A binder for this site on a bacterial GatB/YqeY domain-containing protein has to reconcile two kinds of chemistry. The largely helical surface is rich in positively charged arginines, yet among them lie methionine, leucine, isoleucine and threonine side chains that offer nonpolar surface. Pairing a charge and covering a methyl group make different demands, and here both must be done along one face of a 66-residue minibinder.

Target sequence: MSIKAELASELRAAMLARDVWRRDVVRQIETEVTRRITAPGFVGEADDALYTQVIASYVKKMSKARDEYAGLGERGSAMAEKLGFEVEYLSRWLPKTLSETETVSLVRAAIAELGADDPKSAGRVIGHLMQSHRDELDGALVGRLVREELGAG

Starting binder sequence: SEEEKIRRRFEEIAREKEEDHREFLEDLKKEGKLSPEEEEFLNKELRELMEDLDKIEKEQLEEVRQ

Structure prediction before any mutation:
Amino acid sequence: MSIKAELASELRAAMLARDVWRRDVVRQIETEVTRRITAPGFVGEADDALYTQVIASYVKKMSKARDEYAGLGERGSAMAEKLGFEVEYLSRWLPKTLSETETVSLVRAAIAELGADDPKSAGRVIGHLMQSHRDELDGALVGRLVREELGAG
Amino acid sequence: SEEEKIRRRFEEIAREKEEDHREFLEDLKKEGKLSPEEEEFLNKELRELMEDLDKIEKEQLEEVRQ
């Protein structure tokens, strides 16, 4: 089943259940897809590749916005919660990256393999990991974990 | 023209959404799952979607006129 068909099914279910958050995010994705396929010069179809691009772009923006609202404390908590839902819900249509636990394991293995024992080696370790595992790693998480491992030691 | 192509694309999109909506309501009626209040709610959702489409169409037409 295509992503377009899955989202259509999700929207119908959300409307019946009066699930406002799910309805809202699905409509946002469809609106952005519509903007892309109607733009002057667009050629092609609203295929799974386009939907994945739109969803990935939206998730990236909403993850950043969620963190900003969370930084406002109680005043931003309702919006941060809604955006957190959207990010988690949409992740089902995105390539999965390794968990933090799985990522730590790879970081430690790379540090051991490269013989890295000082914080100045962070870039070398990060570069090695992203070269070997780019499709399954979150670069921001890798950067944080590498620095923590090298700084802790 | 570019304007006519844009209008055609939006007409096709709108028709598809209206047809999907009609089929959805018909399926619910056959299953006995559609009250008049639920139908009015779902029709309101379609109107909001059509308003969004009109807005995007106007933006696209304005862009090509420049």

All the structures and binding outcomes that follow are computer predictions, and none has been measured.

The starting binder presents two helices. From helix 1, Phe10 rests on the target's Thr38, Glu16 pairs with Lys4, Asp20 shares a backbone hydrogen bond with Arg12, and Phe24 and Leu28 cover Leu16. From helix 2, Phe41 and Leu42 meet the target's Met15, Ile56 lies against Thr34 and Arg35, and a row of acidic side chains faces Arg23, Arg27 and Arg35. Each mutant is built on, and compared with, the best design so far, called the current lead.

## Mutant 1: position 53

Lysine in place of Leu53 leaves the ranking about where it was, and the starting design remains the lead. This helix 2 leucine only grazes the target's Thr34, and lysine finds no lasting partner. Elsewhere, binder Arg9 settles against target Thr38, and binder Leu49 against Arg27, without evident net benefit.

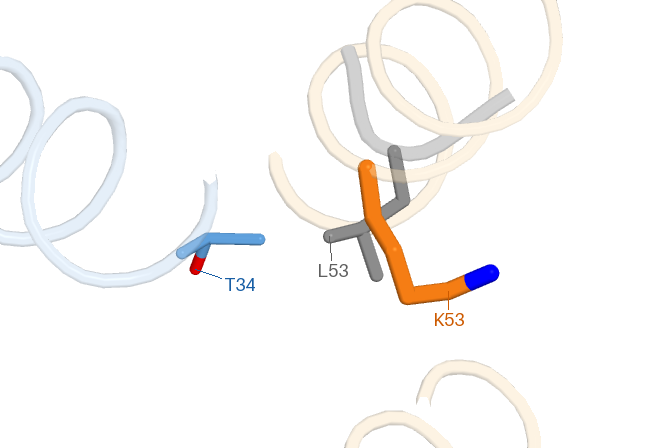
Lysine in place of Leu53 near target Thr34, with the old side chain gray, the new one orange and the target residue blue. Throughout, dashed lines are the polar contacts of just the one model drawn; the text follows the consensus of the predictions, so the two can differ.

## Mutant 2: position 10

Glutamate in place of Phe10 is predicted to destabilize the complex and is dropped. The phenyl ring covers the target's Thr38, whereas the mutant cannot be placed reliably. A carboxylate is probably a poor substitute for that nonpolar cover.

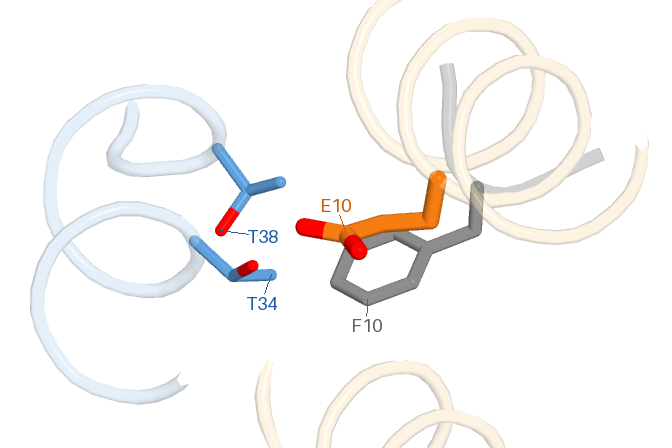
Glutamate in place of Phe10, overlaid on the earlier design's pose beside target Thr34 and Thr38.

## Mutant 3: position 13

With leucine in place of Ile13, the binder ranks lower. The helix 1 isoleucine lightly touches the target's Thr34, Ile37 and Thr38, and the mutant's binding geometry is uncertain. Because the two side chains are isomers, shape seems a likelier cause than hydrophobicity.

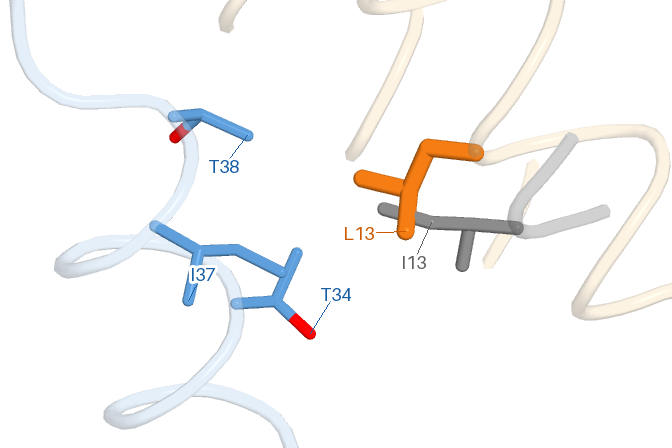
Leucine in place of Ile13, with target Thr34, Ile37 and Thr38.

## Mutant 4: position 9

Histidine in place of Arg9 gives a mutant predicted to bind far more weakly. Arginine, on helix 1, just brushes the target's Ile37, and no dependable arrangement emerges with histidine. A shorter, mostly uncharged ring may lack the reach or charge this position needs.

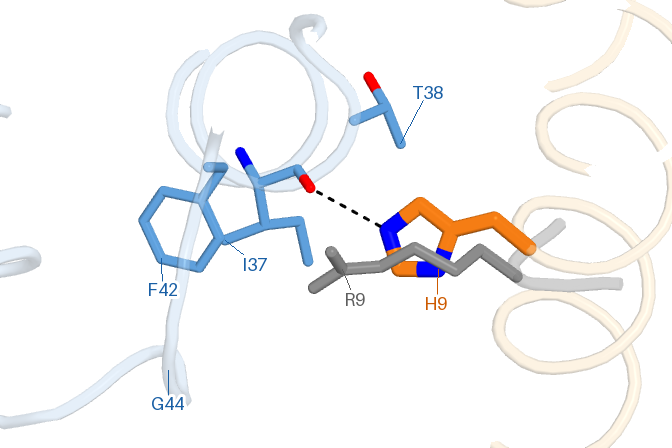
Histidine in place of Arg9, near target Ile37, Thr38, Phe42 and Gly44.

## Mutant 5: position 9

Lysine in place of Arg9 is predicted to stabilize the complex greatly, and this mutant becomes the current lead. Arginine's glancing contact with target Ile37 gives way to lysine packing against Thr38. Lysine keeps the positive charge on a slender, flexible chain, which plausibly fits better than either a broad guanidinium group or a histidine ring.

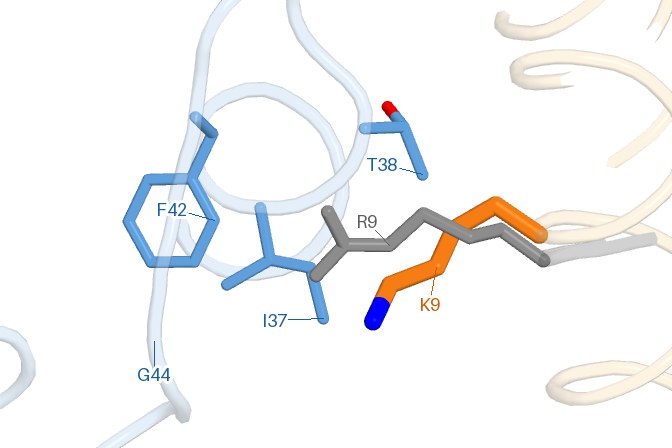
Lysine in place of Arg9, near target Ile37, Thr38, Phe42 and Gly44.

## Mutant 6: position 16

Glutamine in place of Glu16 ranks lower than the new lead. The salt bridge to the target's Lys4 disappears, and the amide forms no steady contact. Since the side chains are similar in size, charge is the likely difference. Other contacts also shift: binder Asp52 loses its bridge to Arg27, for example, while binder Gln60 gains a hydrogen bond to the Thr38 backbone.

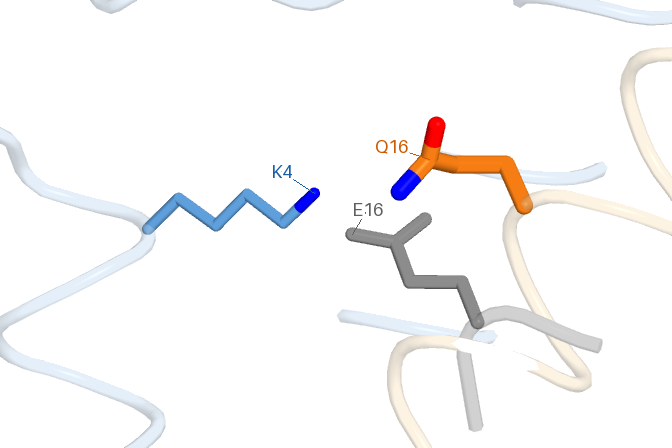
Glutamine in place of Glu16, beside target Lys4.

## Mutant 7: position 10

With glutamine in place of Phe10, predicted binding is much weaker. Glutamine still lies against the target's Thr38 and even adds a hydrogen bond to it, while binder Leu53 gains contact with Thr34. Apparently these additions cannot repay the loss of a broad aromatic surface.

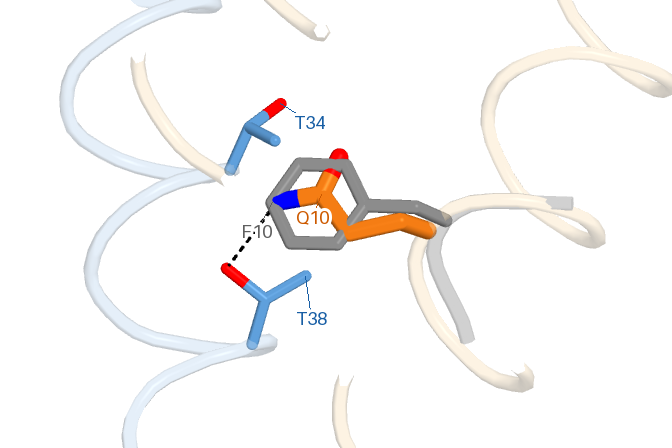
Glutamine in place of Phe10, with target Thr34 and Thr38.

## Mutant 8: position 56

Aspartate in place of Ile56 is predicted to destabilize the complex severely. Isoleucine spans the target's Thr34 and Arg35. Aspartate stays against Arg35 and forms a salt bridge with it, but gives up Thr34. The ion pair probably does not offset the lost nonpolar packing and the cost of stripping water from a carboxylate.

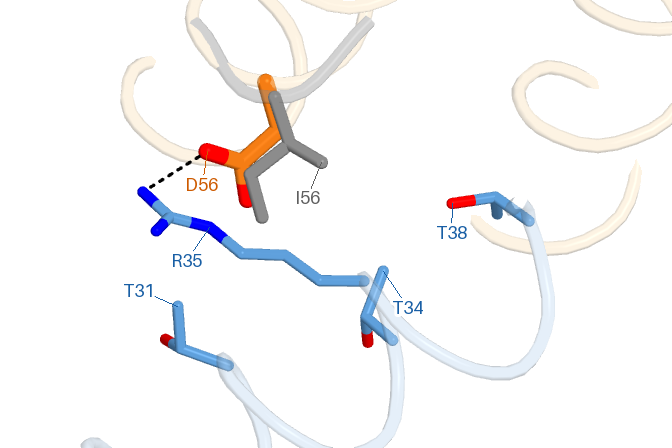
Aspartate in place of Ile56, among target Thr31, Thr34, Arg35 and Thr38.

## Mutant 9: position 10

The mutant with asparagine in place of Phe10 ranks far lower. The ring that covered target Thr38 is gone, and the complex cannot be modelled with confidence. Glutamate, glutamine and asparagine have each lost ground here, suggesting a need for nonpolar bulk.

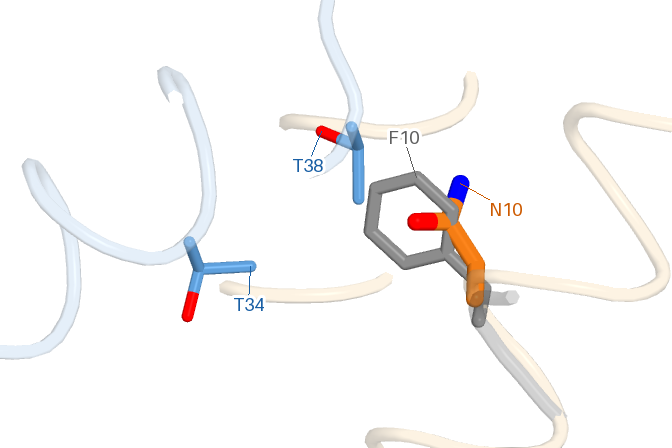
Asparagine in place of Phe10, with target Thr34 and Thr38.

## Mutant 10: position 38

With aspartate in place of Glu38, the binder is predicted to bind more tightly, and the change joins Lys9 in the current lead. Both acids, on helix 2, form a salt bridge with Arg18 in a target loop. The shorter chain may sacrifice less freedom on pairing, although the contacts alone do not explain the gain.

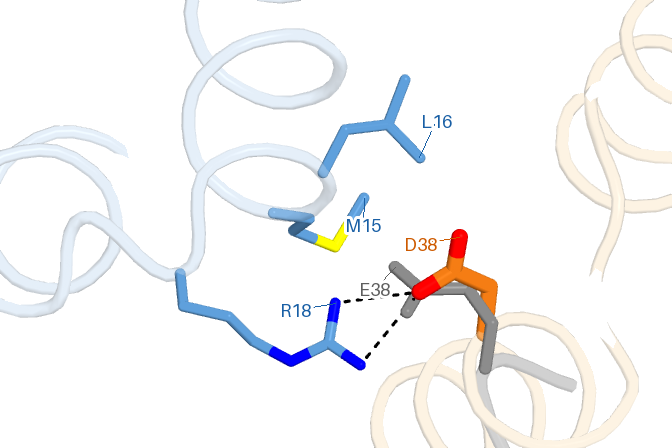
Aspartate in place of binder Glu38, near target Met15, Leu16 and Arg18.

## Mutant 11: position 56

Aspartate in place of Ile56, now in the lead carrying Asp38, again ranks far lower. Packing against the target's Thr34 and Arg35 is exchanged for a salt bridge to Arg35, and binder Gln60 loses its hydrogen bond to that arginine's backbone. The repetition suggests that a nearby positive charge is not reason enough to introduce an acid.

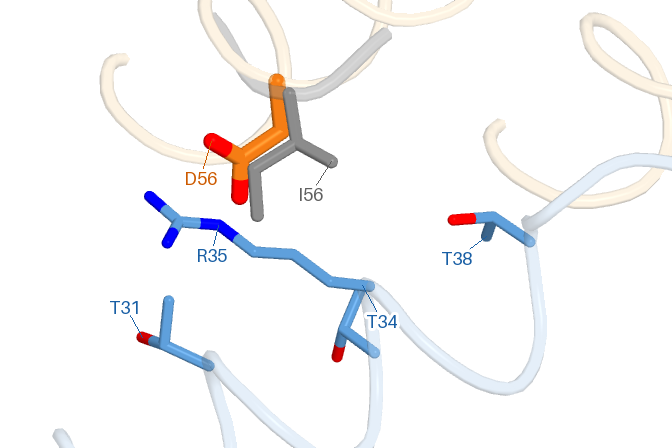
Aspartate in place of Ile56, with target Thr31, Thr34, Arg35 and Thr38.

## Mutant 12: position 60

Aspartate in place of Gln60 sharply weakens predicted binding. In the current lead, this glutamine near the end of helix 2 hydrogen bonds to the target's Thr38 and to the backbone of Arg35. Aspartate keeps only the Thr38 bond, and the distant bond between binder Asp20 and target Arg12 is also lost. The shorter acid may disturb how the whole binder sits.

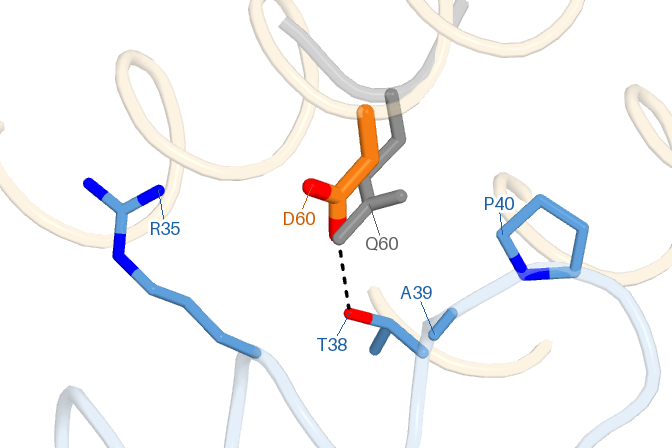
Aspartate in place of Gln60, near target Arg35, Thr38, Ala39 and Pro40.

## Mutant 13: position 42

Tryptophan in place of Leu42 is predicted to destabilize the complex substantially. Leucine rests on the target's Met15, and the indole reaches both Met15 and Leu16. However, binder Phe41 loses Met15, and binder Asp20 loses its bond to Arg12, though Asp27 now pairs with that arginine. The large ring seems to make room at its neighbors' expense.

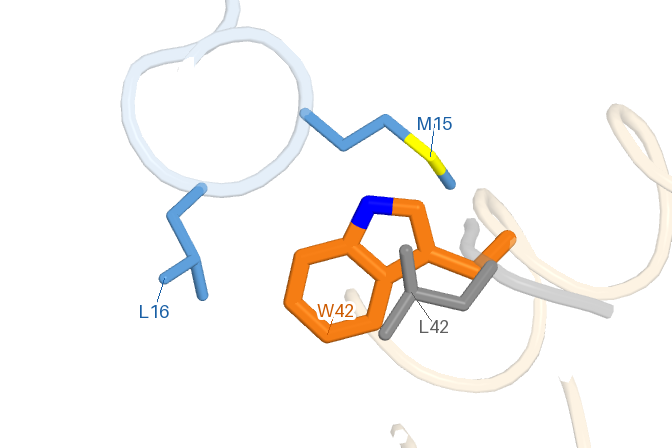
Tryptophan in place of Leu42, beside target Met15 and Leu16.

## Mutant 14: position 60

Glutamate in place of Gln60 ranks about level with the current lead, so glutamine stays. The hydrogen bonds to target Arg35 and Thr38 fade to passing contact, while binder Lys17 and Asp27 gain salt bridges to target Glu30 and Arg12, respectively. These may compensate. Neither negative charge nor the lost Arg35 bond alone, then, seems to account for aspartate's result at this position.

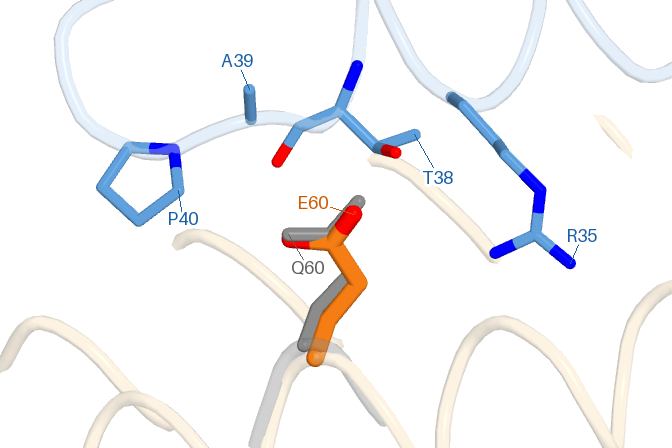
Glutamate in place of Gln60, near target Arg35, Thr38, Ala39 and Pro40.

## Mutant 15: positions 49 and 56

Isoleucine in place of Leu49, together with leucine in place of Ile56, ranks higher, and both changes enter the current lead. On helix 2, Ile49 packs against the target's Arg27, which leucine had only skimmed. Leu56 preserves the contacts with target Thr34 and Arg35. The pair may improve the nonpolar fit, but neither change can be credited separately.

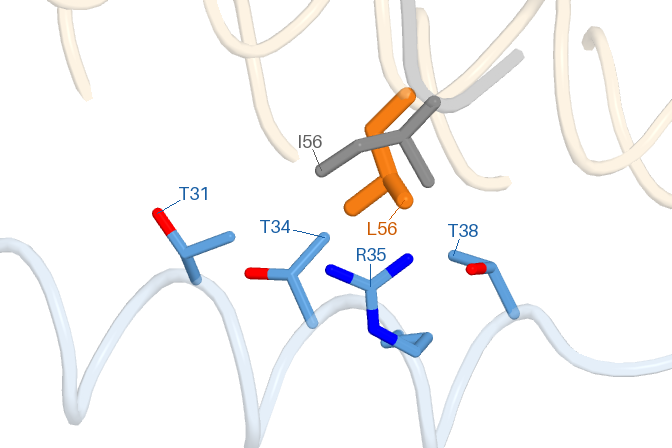
Leucine in place of Ile56, among target Thr31, Thr34, Arg35 and Thr38.

## Mutant 16: positions 5 and 39

Glutamate in place of Lys5 and lysine in place of Glu39 together leave predicted binding essentially unchanged, and neither is kept. Neither original residue has a steady target partner. Glu5, on helix 1, just reaches target Gly41, while Lys39, on helix 2, remains unengaged. New contacts from binder Glu2 to Pro40 and from binder Asp27 to Arg12 bring no clear advantage.

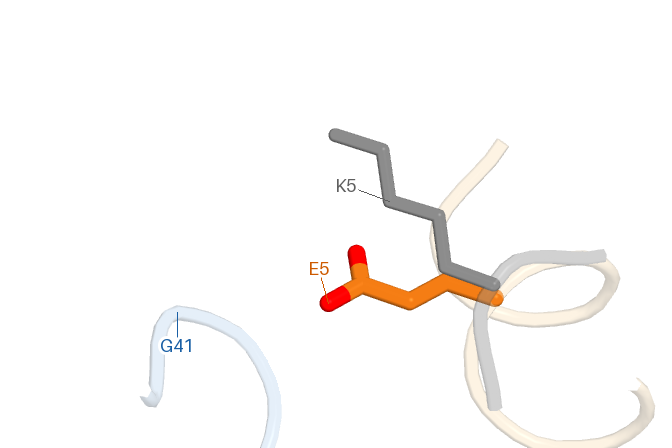
Glutamate in place of Lys5, near target Gly41.

## Mutant 17: position 24

Tryptophan in place of Phe24 makes little difference to the ranking and is not adopted. Either ring lies across the target's Arg12 and Leu16, but with tryptophan present, binder Leu28 loses contact with Leu16. Any benefit from the larger ring may be cancelled by that loss.

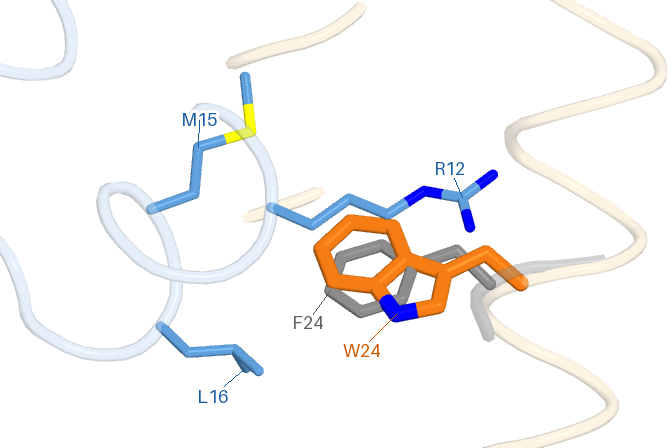
Tryptophan in place of Phe24, with target Arg12, Met15 and Leu16.

## Mutant 18: position 2

With lysine in place of Glu2, the complex is predicted to be about as stable as before, and the current lead stands. Glutamate at the start of helix 1 skims the target's Pro40 and Gly41, whereas lysine makes no persistent contact. Such a marginal interaction appears dispensable.

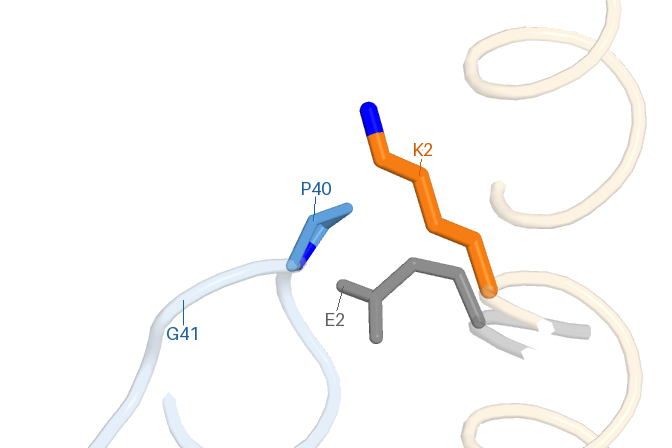
Lysine in place of Glu2, near target Pro40 and Gly41.

## The resulting design

The best design overall is mutant 15, which ranks far higher than the start and has a confidently predicted interface. It carries lysine in place of Arg9, aspartate in place of Glu38, isoleucine in place of Leu49 and leucine in place of Ile56. Each change preserves the side chain's chemical class while adjusting its length or shape.

Final binder sequence: SEEEKIRRKFEEIAREKEEDHREFLEDLKKEGKLSPEDEEFLNKELREIMEDLDKLEKEQLEEVRQ

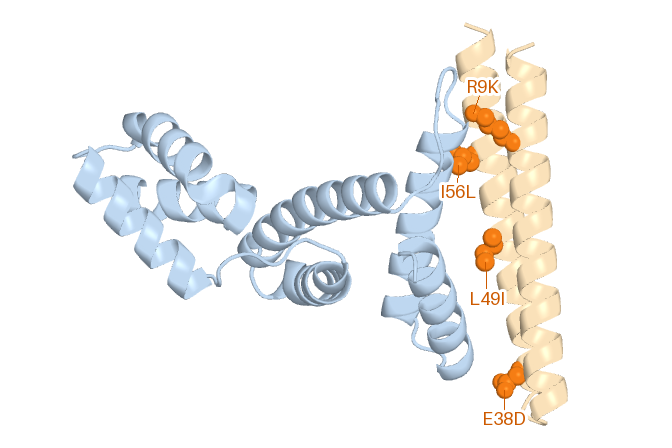
The final complex, with the target pale blue, the binder pale orange and the side chains that differ from the start as orange spheres.

Around the target's Thr34, Ile37 and Thr38, the predictions favor well-fitted nonpolar side chains: phenylalanine at binder position 10, isoleucine at 13, and a branched aliphatic residue at 56, best as leucine combined with isoleucine at 49. Position 9 favors lysine, which in the final model lies against Thr38 and hydrogen bonds to the Ile37 backbone. Over the target's Met15 and Leu16, binder Phe24, Leu28, Phe41 and Leu42 form another nonpolar cluster, with tryptophan tolerated at 24 but strongly disfavored at 42.

For the target's positive charges, the predictions favor glutamate at binder position 16 opposite Lys4 and aspartate at 38 opposite Arg18. Binder Glu45, Glu48, Asp52 and Glu59 complete the modelled pairing with Arg23, Arg27 and Arg35, although no mutant tests them directly. The charge reversals tried at peripheral positions 2, 5 and 39 offer little. On the computed evidence, the changes to avoid are polar residues at 10, histidine at 9, leucine at 13, loss of the charge at 16, tryptophan at 42, and aspartate at 56 or 60, even where one of them promises a new hydrogen bond or salt bridge.